# Substitutions in a Nanobody Directed at a CFEM Domain-Containing Protein

Target, a CFEM domain-containing protein from Hypocreomycetidae: MHLTAAIVAFCAIAVSAQDLGGLPECAKPCFIDNFPKSGCSNPNDYSCLCQSKNYIEAVTGCVVQKCQGTDLLDARQWAAEKCKAAGHPI

Starting nanobody, numbered sequentially along the chain: QVQLQESGGGLVQAGGSLRLSCAASGTFFRILKSGWYRQAPGKERELVASIDSGDNIKYADSVKGRFTISRDNAKNTVYLQMNSLKPEDTAVYYCAVVVIDLSRGKWYDLYWGQGTQVTVSS

In silico complex, binder last:
């Protein structure tokens, strides 16, 4: 067991903690990579995420660039349902 | 709050050309991406072409070299120049526009036109 392997496992565990089931594949990196901009401590705290202007703006720009067509519709609906369920509809 | 007005469809013989237009109107919005989709009977709606605010363009493989997307930002209008039309291009063509509604926050919305019929006869 080596420190370099432990560092990689740490990063992988942190990245995979966000539950993005049902989100189109093109949009998943947008939610993951921009999480640090949210100011939230938990990547599954949609009450926090749905109120973070920085996160929403960064994710919006990323998703619009990386997705198209039905994937844009699906990503918008996915986010709307998550935020609605968290009490902060978008 | 955003309305789309499509025009330019119709009947044309194979090898002919059409130019579709889609003008967006309304207040308090900014366009992030515009595109054209089409749906033939019994088929799913498919992307034909898109252009974003940074001028990144995508085309469906079936239309590359024949169709050209462009926009006029002063008019909030996107165009699709369709050359060398084939019967398989027959479909209802839909304008789609991705916007930020500046009065409602920073998440995007997608608006669709009502569709315009393009029919290519052999």
């Amino acid at each position: 067991m080596h420190l370099t392997a432990a560092i990689v496992a740490f990063c992988a565990i942190a990245v995979s903690a966000q539950d993005l089931g049902g989100l189109p594949e093109c949009a998943k990196p947008c939610f993951i990579d921009n999480f640090p901009k949210s100011g939230c401590s938990n990547p599954n705290d949609y009450s926090c995420l749905c109120q973070s202007k920085n996160y929403i703006e960064a994710v919006t720009g990323c998703v619009v660039q990386k997705c198209q067509g039905t994937d844009l519709l699906d990503a918008r609906q996915w986010a709307a349902e998550k935020c609605k369920a968290a009490g902060h509809p978008i | 709050q955003v309305q789309l007005q499509e025009s330019g469809g119709g009947l044309v013989q194979a090898g002919g050309s059409l130019r579709l237009s889609c003008a967006a109107s309304g207040t308090f919005f900014r366009i992030l991406k515009s595109g054209w989709y089409r749906q033939a009977p019994g088929k799913e709606r498919e992307l034909v072409a898109s252009i974003d605010s940074g001028d990144n363009i995508k085309y469906a493989d079936s239309v590359k070299g024949r169709f050209t997307i462009s926009r006029d930002n002063a008019k909030n209008t996107v165009y699709l120049q369709m050359n060398s039309l084939k019967p398989e291009d027959t479909a209802v063509y839909y304008c789609a526009v991705v916007v930020i509604d500046l009065s409602r926050g920073k998440w995007y919305d997608l608006y669709w036109g009502q569709g315009t019929q393009v029919t290519v006869s052999s």

All structures and binding changes described here were computed, not measured.

1. The first candidate carried Y108->W in CDR3, and the predicted verdict was stabilizing for binding. The tyrosine had packed against target T60, V63, V64, L72 and R76, with side-chain hydrogen bonds to the backbone of L72 and R76. Tryptophan traded the V64 and L72 packing for A75 and lost the side-chain bond to R76, but kept the bond to L72 and its own backbone bond to R76. Its larger ring probably filled this site among the target's helices better while still supplying a hydrogen-bond donor. Elsewhere, binder I100 gained contact with target T60, and binder L47 lost target Q68. This candidate became the incumbent.

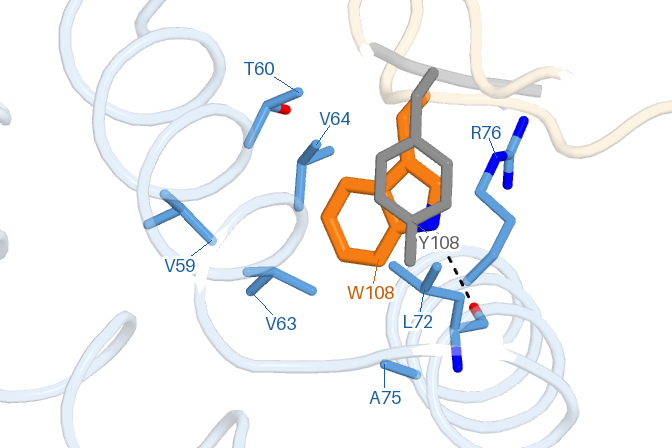
Y108->W, with the old side chain in gray, the new one in orange, and target residues including T60, V63, L72, A75 and R76 in blue. In every panel, a dashed line is a polar contact in that particular model; the description keeps to bonds found in a majority of the models.

2. The predicted outcome of K33->R, K58->Y and V98->P together was a large loss of target engagement. No reliable complex was modelled. In the incumbent, K33 of CDR1 had packed on target V64 and hydrogen-bonded to the backbone of V64 and C67, whereas K58 of CDR2 and V98 of CDR3 only grazed the target. Arginine may have fitted the lysine's site poorly, or proline may have distorted the base of CDR3, but the effects could not be separated.

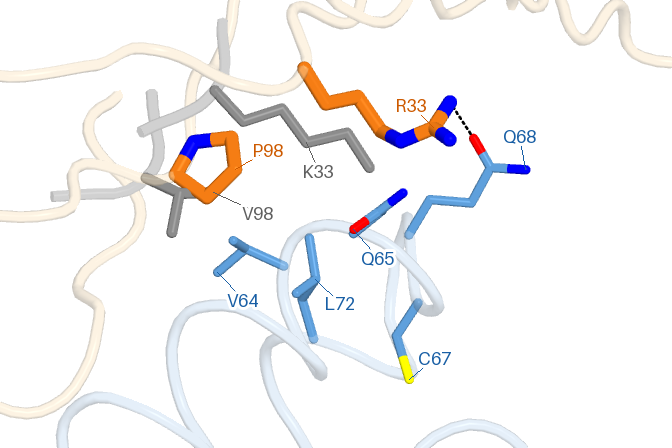
K33->R and V98->P, with target V64, Q65, C67, Q68 and L72.

3. With K58->R alone, the complex was expected to be about as stable as before. Lysine had brushed target Q65 and Q68, and arginine brushed only Q68. Exchanging one long, positive side chain for another apparently mattered little at the rim of the interface. The incumbent was retained.

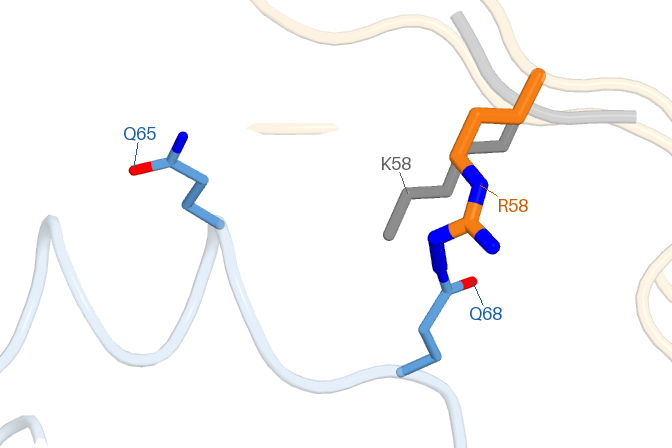
K58->R, with target Q65 and Q68.

4. The candidate combining K33->Q, V98->R and L102->K was judged strongly detrimental to predicted binding. It yielded no trustworthy pose. Glutamine removed the charged group that had bonded to the target backbone, arginine brought bulk and charge near target V64 and L72, and lysine replaced a CDR3 leucine that had packed on target I56 and E57. Any of these could have contributed.

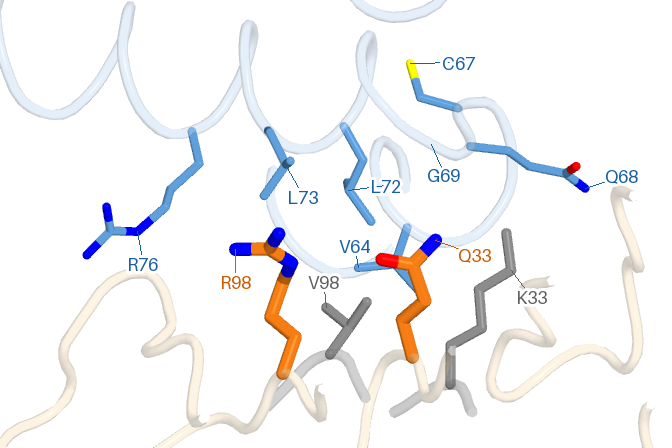
K33->Q and V98->R, with target residues including V64, C67, Q68 and L72.

5. For L110->H in CDR3, the predicted verdict was strongly destabilizing. Leucine had rested on target L73, whereas histidine packed on L72. A polar ring may have been a poor partner for these aliphatic side chains, although so small a shift in contacts did not fully explain the size of the loss.

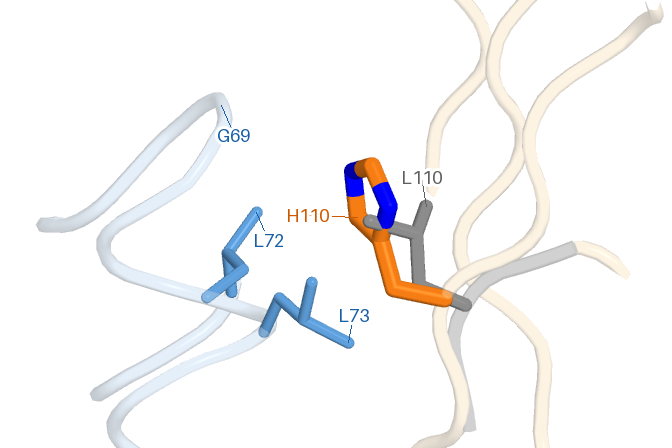
L110->H, with target G69, L72 and L73.

6. The outcome of L102->E was essentially no change in predicted engagement. The leucine's packing on target I56 and E57 disappeared, and glutamate made no lasting contact. Binder W108 picked up target V59, while binder I100 lost T60. The leucine's contacts thus appeared dispensable, and the incumbent stood.

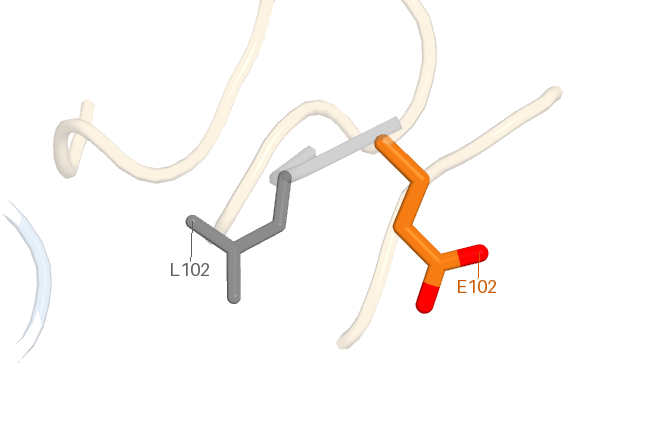
L102->E, with the old binder laid onto the new pose and no target residue near enough to be drawn.

7. Given K106->D, W108->P and D109->E in CDR3, the complex was expected to be far less stable. The candidate could not be placed on the target with confidence. K106 had only skimmed target I56, but W108 had supplied extensive packing and hydrogen bonds, and D109 had formed a salt bridge with target R76. Replacing the indole ring with proline was a plausible cause, though it was not isolated here.

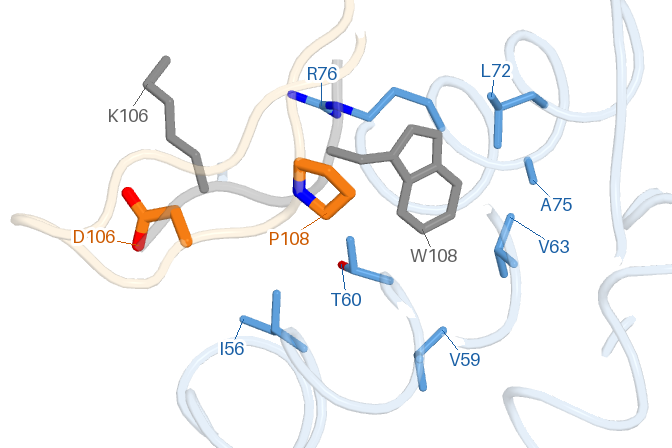
W108->P and K106->D, with target residues including I56, T60, V63, L72 and R76.

8. On its own, W108->Q was predicted to be highly detrimental. Again no dependable pose emerged. Glutamine can donate a hydrogen bond, as the tryptophan had to the backbone of target L72, but it lacks the broad face that had covered T60, V63, A75 and R76. A donor alone was apparently insufficient.

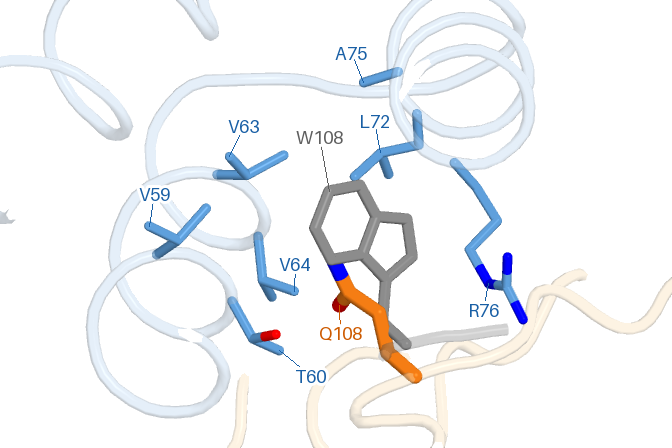
W108->Q, with the variant laid onto the earlier design's pose beside target residues including T60, V63, L72, A75 and R76.

9. The substitution L110->V received a predicted verdict of neutral for binding. Valine packed on target L73 just as leucine had. Set beside the histidine result, this suggested that aliphatic character mattered more here than length. The incumbent kept its leucine.

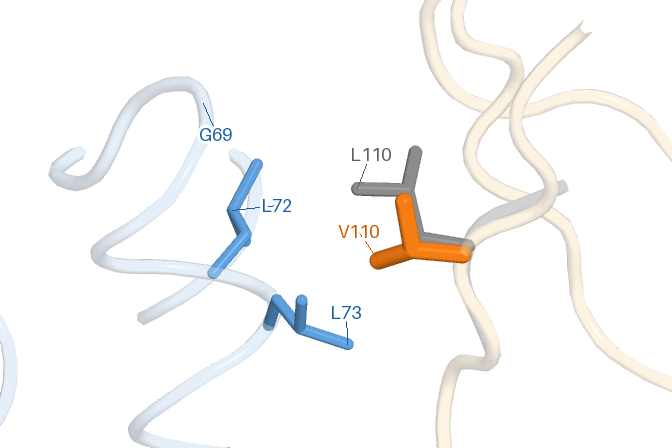
L110->V, with target G69, L72 and L73.

10. The outcome of G105->M in CDR3 was an improvement in predicted engagement. Glycine, having no side chain, had made only glancing contact with target K53, I56 and I90. Methionine packed on Q51, K53 and I56, and its flexible, nonpolar chain probably covered surface that had been left open. The gain came even though binder I100 lost target T60 and binder K106 now lay near the like charge of target R76. This candidate became the incumbent.

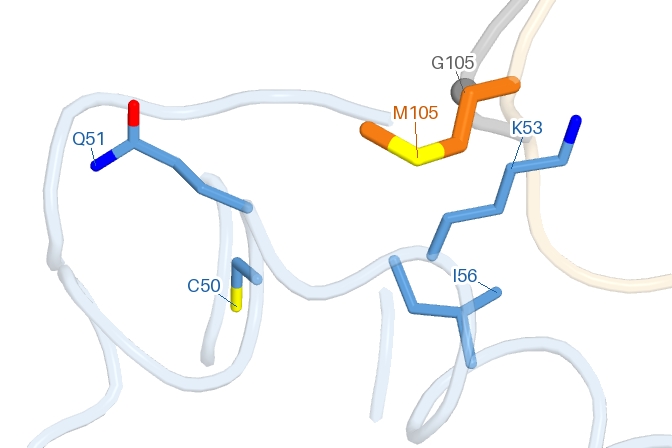
G105->M, with target C50, Q51, K53 and I56.

11. With L32->R, V98->I and I100->L, the modelled complex was much less stable. I98 added target L72 to the valine's contact with V64, and L100 packed on T60, which the isoleucine had only grazed. In CDR1, however, the leucine's packing on V64 gave way to faint arginine contacts with target E57, T60, G61 and V64. Binder M105 also lost target I56, and binder W107 lost C83 while gaining Y55. Putting a charge beside a hydrophobic patch may have outweighed the new packing, but no single substitution could be blamed.

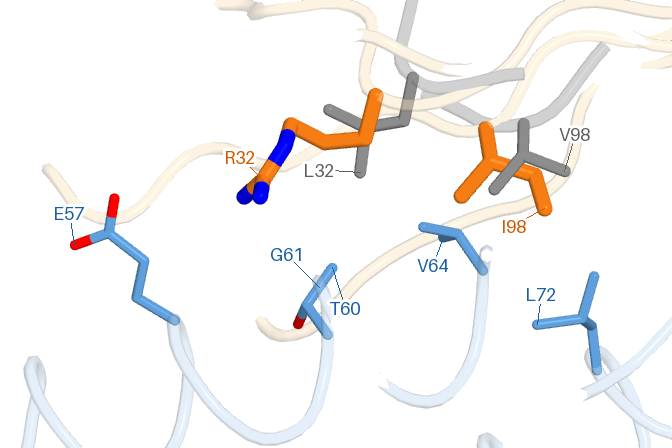
L32->R and V98->I, with target E57, T60, G61, V64 and L72.

12. The candidate bearing D55->G and K58->I in CDR2 and K106->P in CDR3 was judged beneficial to predicted binding. Position 55 made no steady contact before or after, and position 58 still only brushed target Q68. At 106, the lysine's unfavorable approach to target R76 was gone, and proline packed on K53, I56 and E57, with a backbone hydrogen bond to T60. Binder L110 regained target L73, while binder W107 lost V59. Relief of repulsion and a stiffer loop offered a plausible explanation, but proline was never tested alone. All three substitutions passed into the new incumbent.

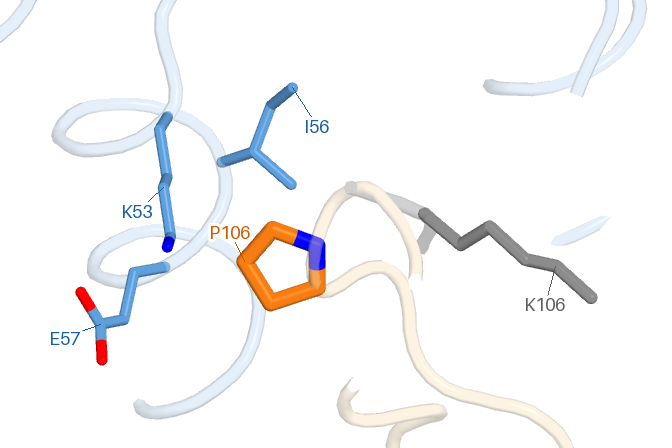
K106->P, with the old binder laid onto the new pose beside target K53, I56 and E57.

13. For I58->P, the predicted verdict was severely destabilizing. No credible complex was obtained, although the isoleucine had scarcely reached target Q68. Lost contacts could hardly account for this. Since lysine, arginine and isoleucine had all been accommodated, proline more likely disturbed the nanobody's own backbone, where it cannot donate an amide hydrogen bond.

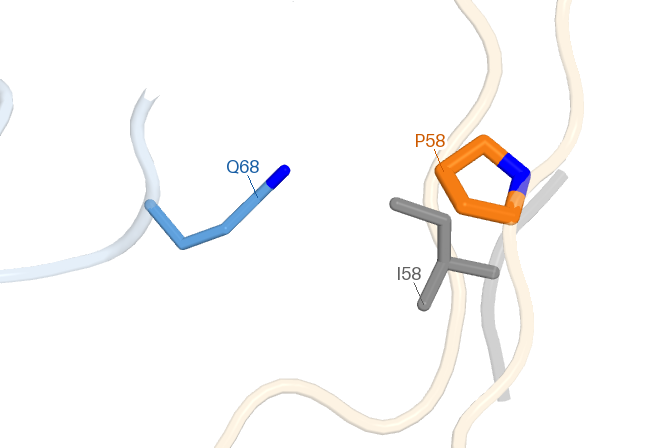
I58->P, with target Q68.

14. The predicted outcome of L32->N, D52->E and I58->V was a large loss of engagement. Asparagine only grazed target V64, on which leucine had packed. In CDR2, E52 turned a marginal contact with target Q65 into packing, and V58 lost the light touch on Q68. As in candidate 11, a polar residue at 32 accompanied a steep decline, which suggested, without isolating, a need for hydrophobic contact there.

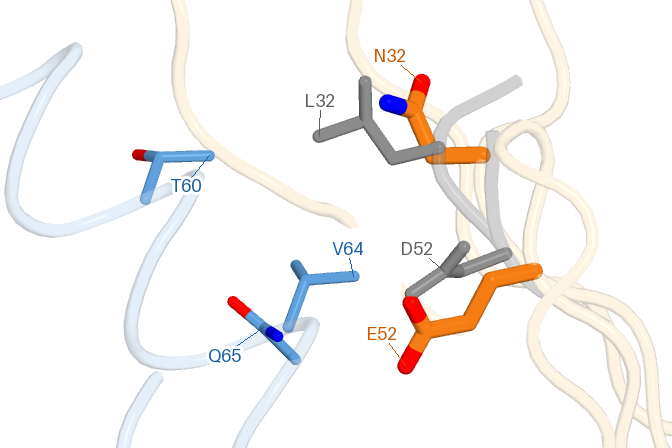
L32->N and D52->E, with target T60, V64 and Q65.

15. With W108->F, the complex was expected to be less stable. Phenylalanine kept the packing on target T60, V63, V64 and R76 and the backbone bond to R76, and it exchanged A75 for L72. It could not, however, donate the hydrogen bond to the L72 backbone that both tyrosine and tryptophan had made. Together with the glutamine result, this implied that the site preferred a large aromatic ring with a donor.

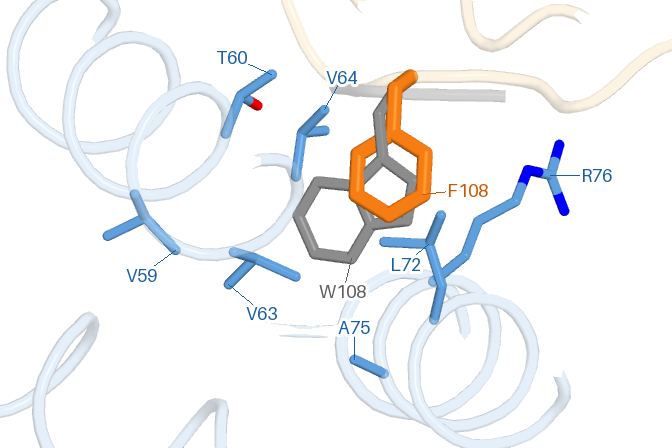
W108->F, with target residues including T60, V63, V64, L72, A75 and R76.

16. The P106->W candidate was judged very detrimental to predicted binding. Tryptophan preserved the backbone bond to target T60 and the packing on K53, but lost I56 and E57, and neighboring binder M105 lost K53. The bulky ring probably could not sit where the compact proline had, and the loop also gave up proline's conformational restraint.

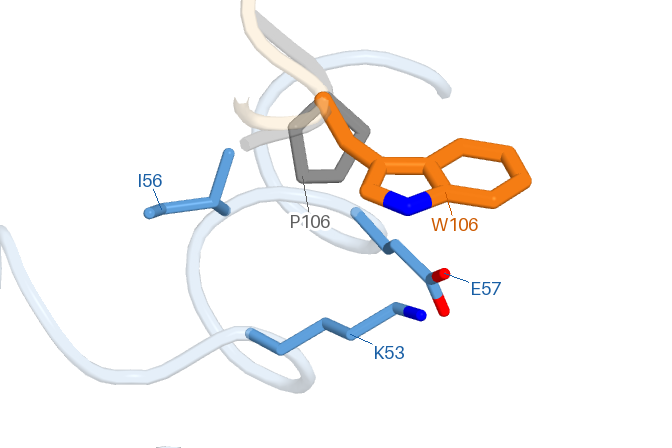
P106->W, with target K53, I56 and E57.

17. For W107->Q in CDR3, the predicted verdict was strongly destabilizing. The tryptophan had nestled among target F31, I56, R76, A79, C83 and I90, and without it no reliable pose was found. A smaller, polar side chain presumably could not fill this largely hydrophobic pocket.

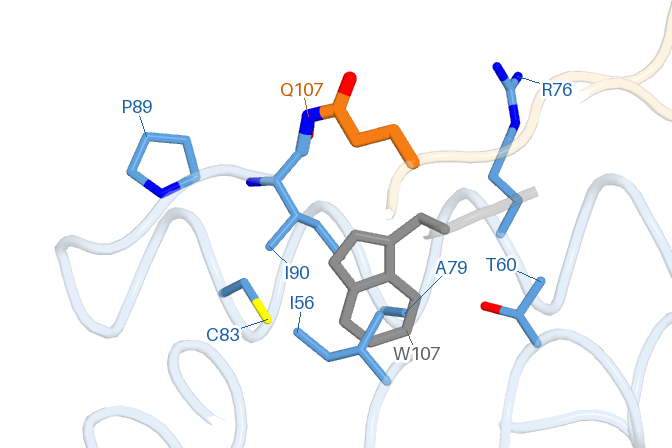
W107->Q, with target residues including I56, R76, A79, C83 and I90.

The best design overall was candidate 12, which carried D55->G, K58->I, G105->M, K106->P and Y108->W. Its interface was modelled with confidence, and its predicted binding was far better than that of the starting nanobody.

Final sequence: QVQLQESGGGLVQAGGSLRLSCAASGTFFRILKSGWYRQAPGKERELVASIDSGGNIIYADSVKGRFTISRDNAKNTVYLQMNSLKPEDTAVYYCAVVVIDLSRMPWWDLYWGQGTQVTVSS

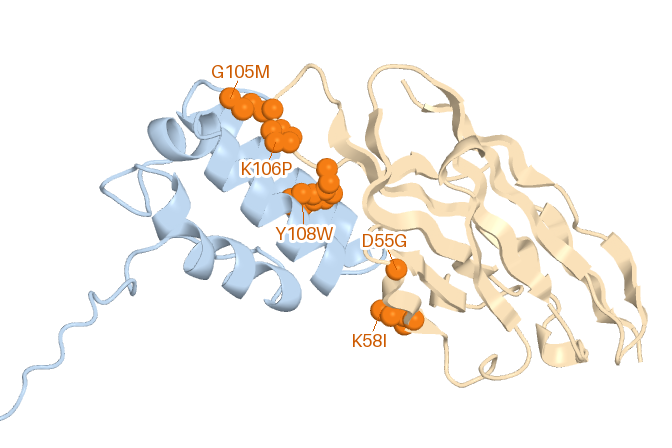
The whole final complex, with the target in pale blue, the binder in pale orange, and side chains that differ from the start as orange spheres.

For this target, the predictions favored an interface centered on two adjacent CDR3 tryptophans. Binder W107 filled the hydrophobic pocket around target F31, I56, A79 and I90, while W108 covered target T60, V63 and V64 and donated a hydrogen bond to the L72 backbone. Beside them, methionine at 105 added packing, compact proline at 106 featured in the best design, and leucine or valine at 110 suited target L73. Further contacts came from binder D109, paired with target R76; L32 and V98, against target V64; and K33 and framework Y37, bonded to the target backbone. None of these was varied alone, so their individual importance remained uncertain.

The predictions tolerated glutamate at binder position 102 and arginine at 58. They disfavored glutamine in place of either tryptophan, a ring without a donor at 108, tryptophan at 106, histidine at 110, proline at 58 and, less certainly, polar side chains at 32 or replacement of K33.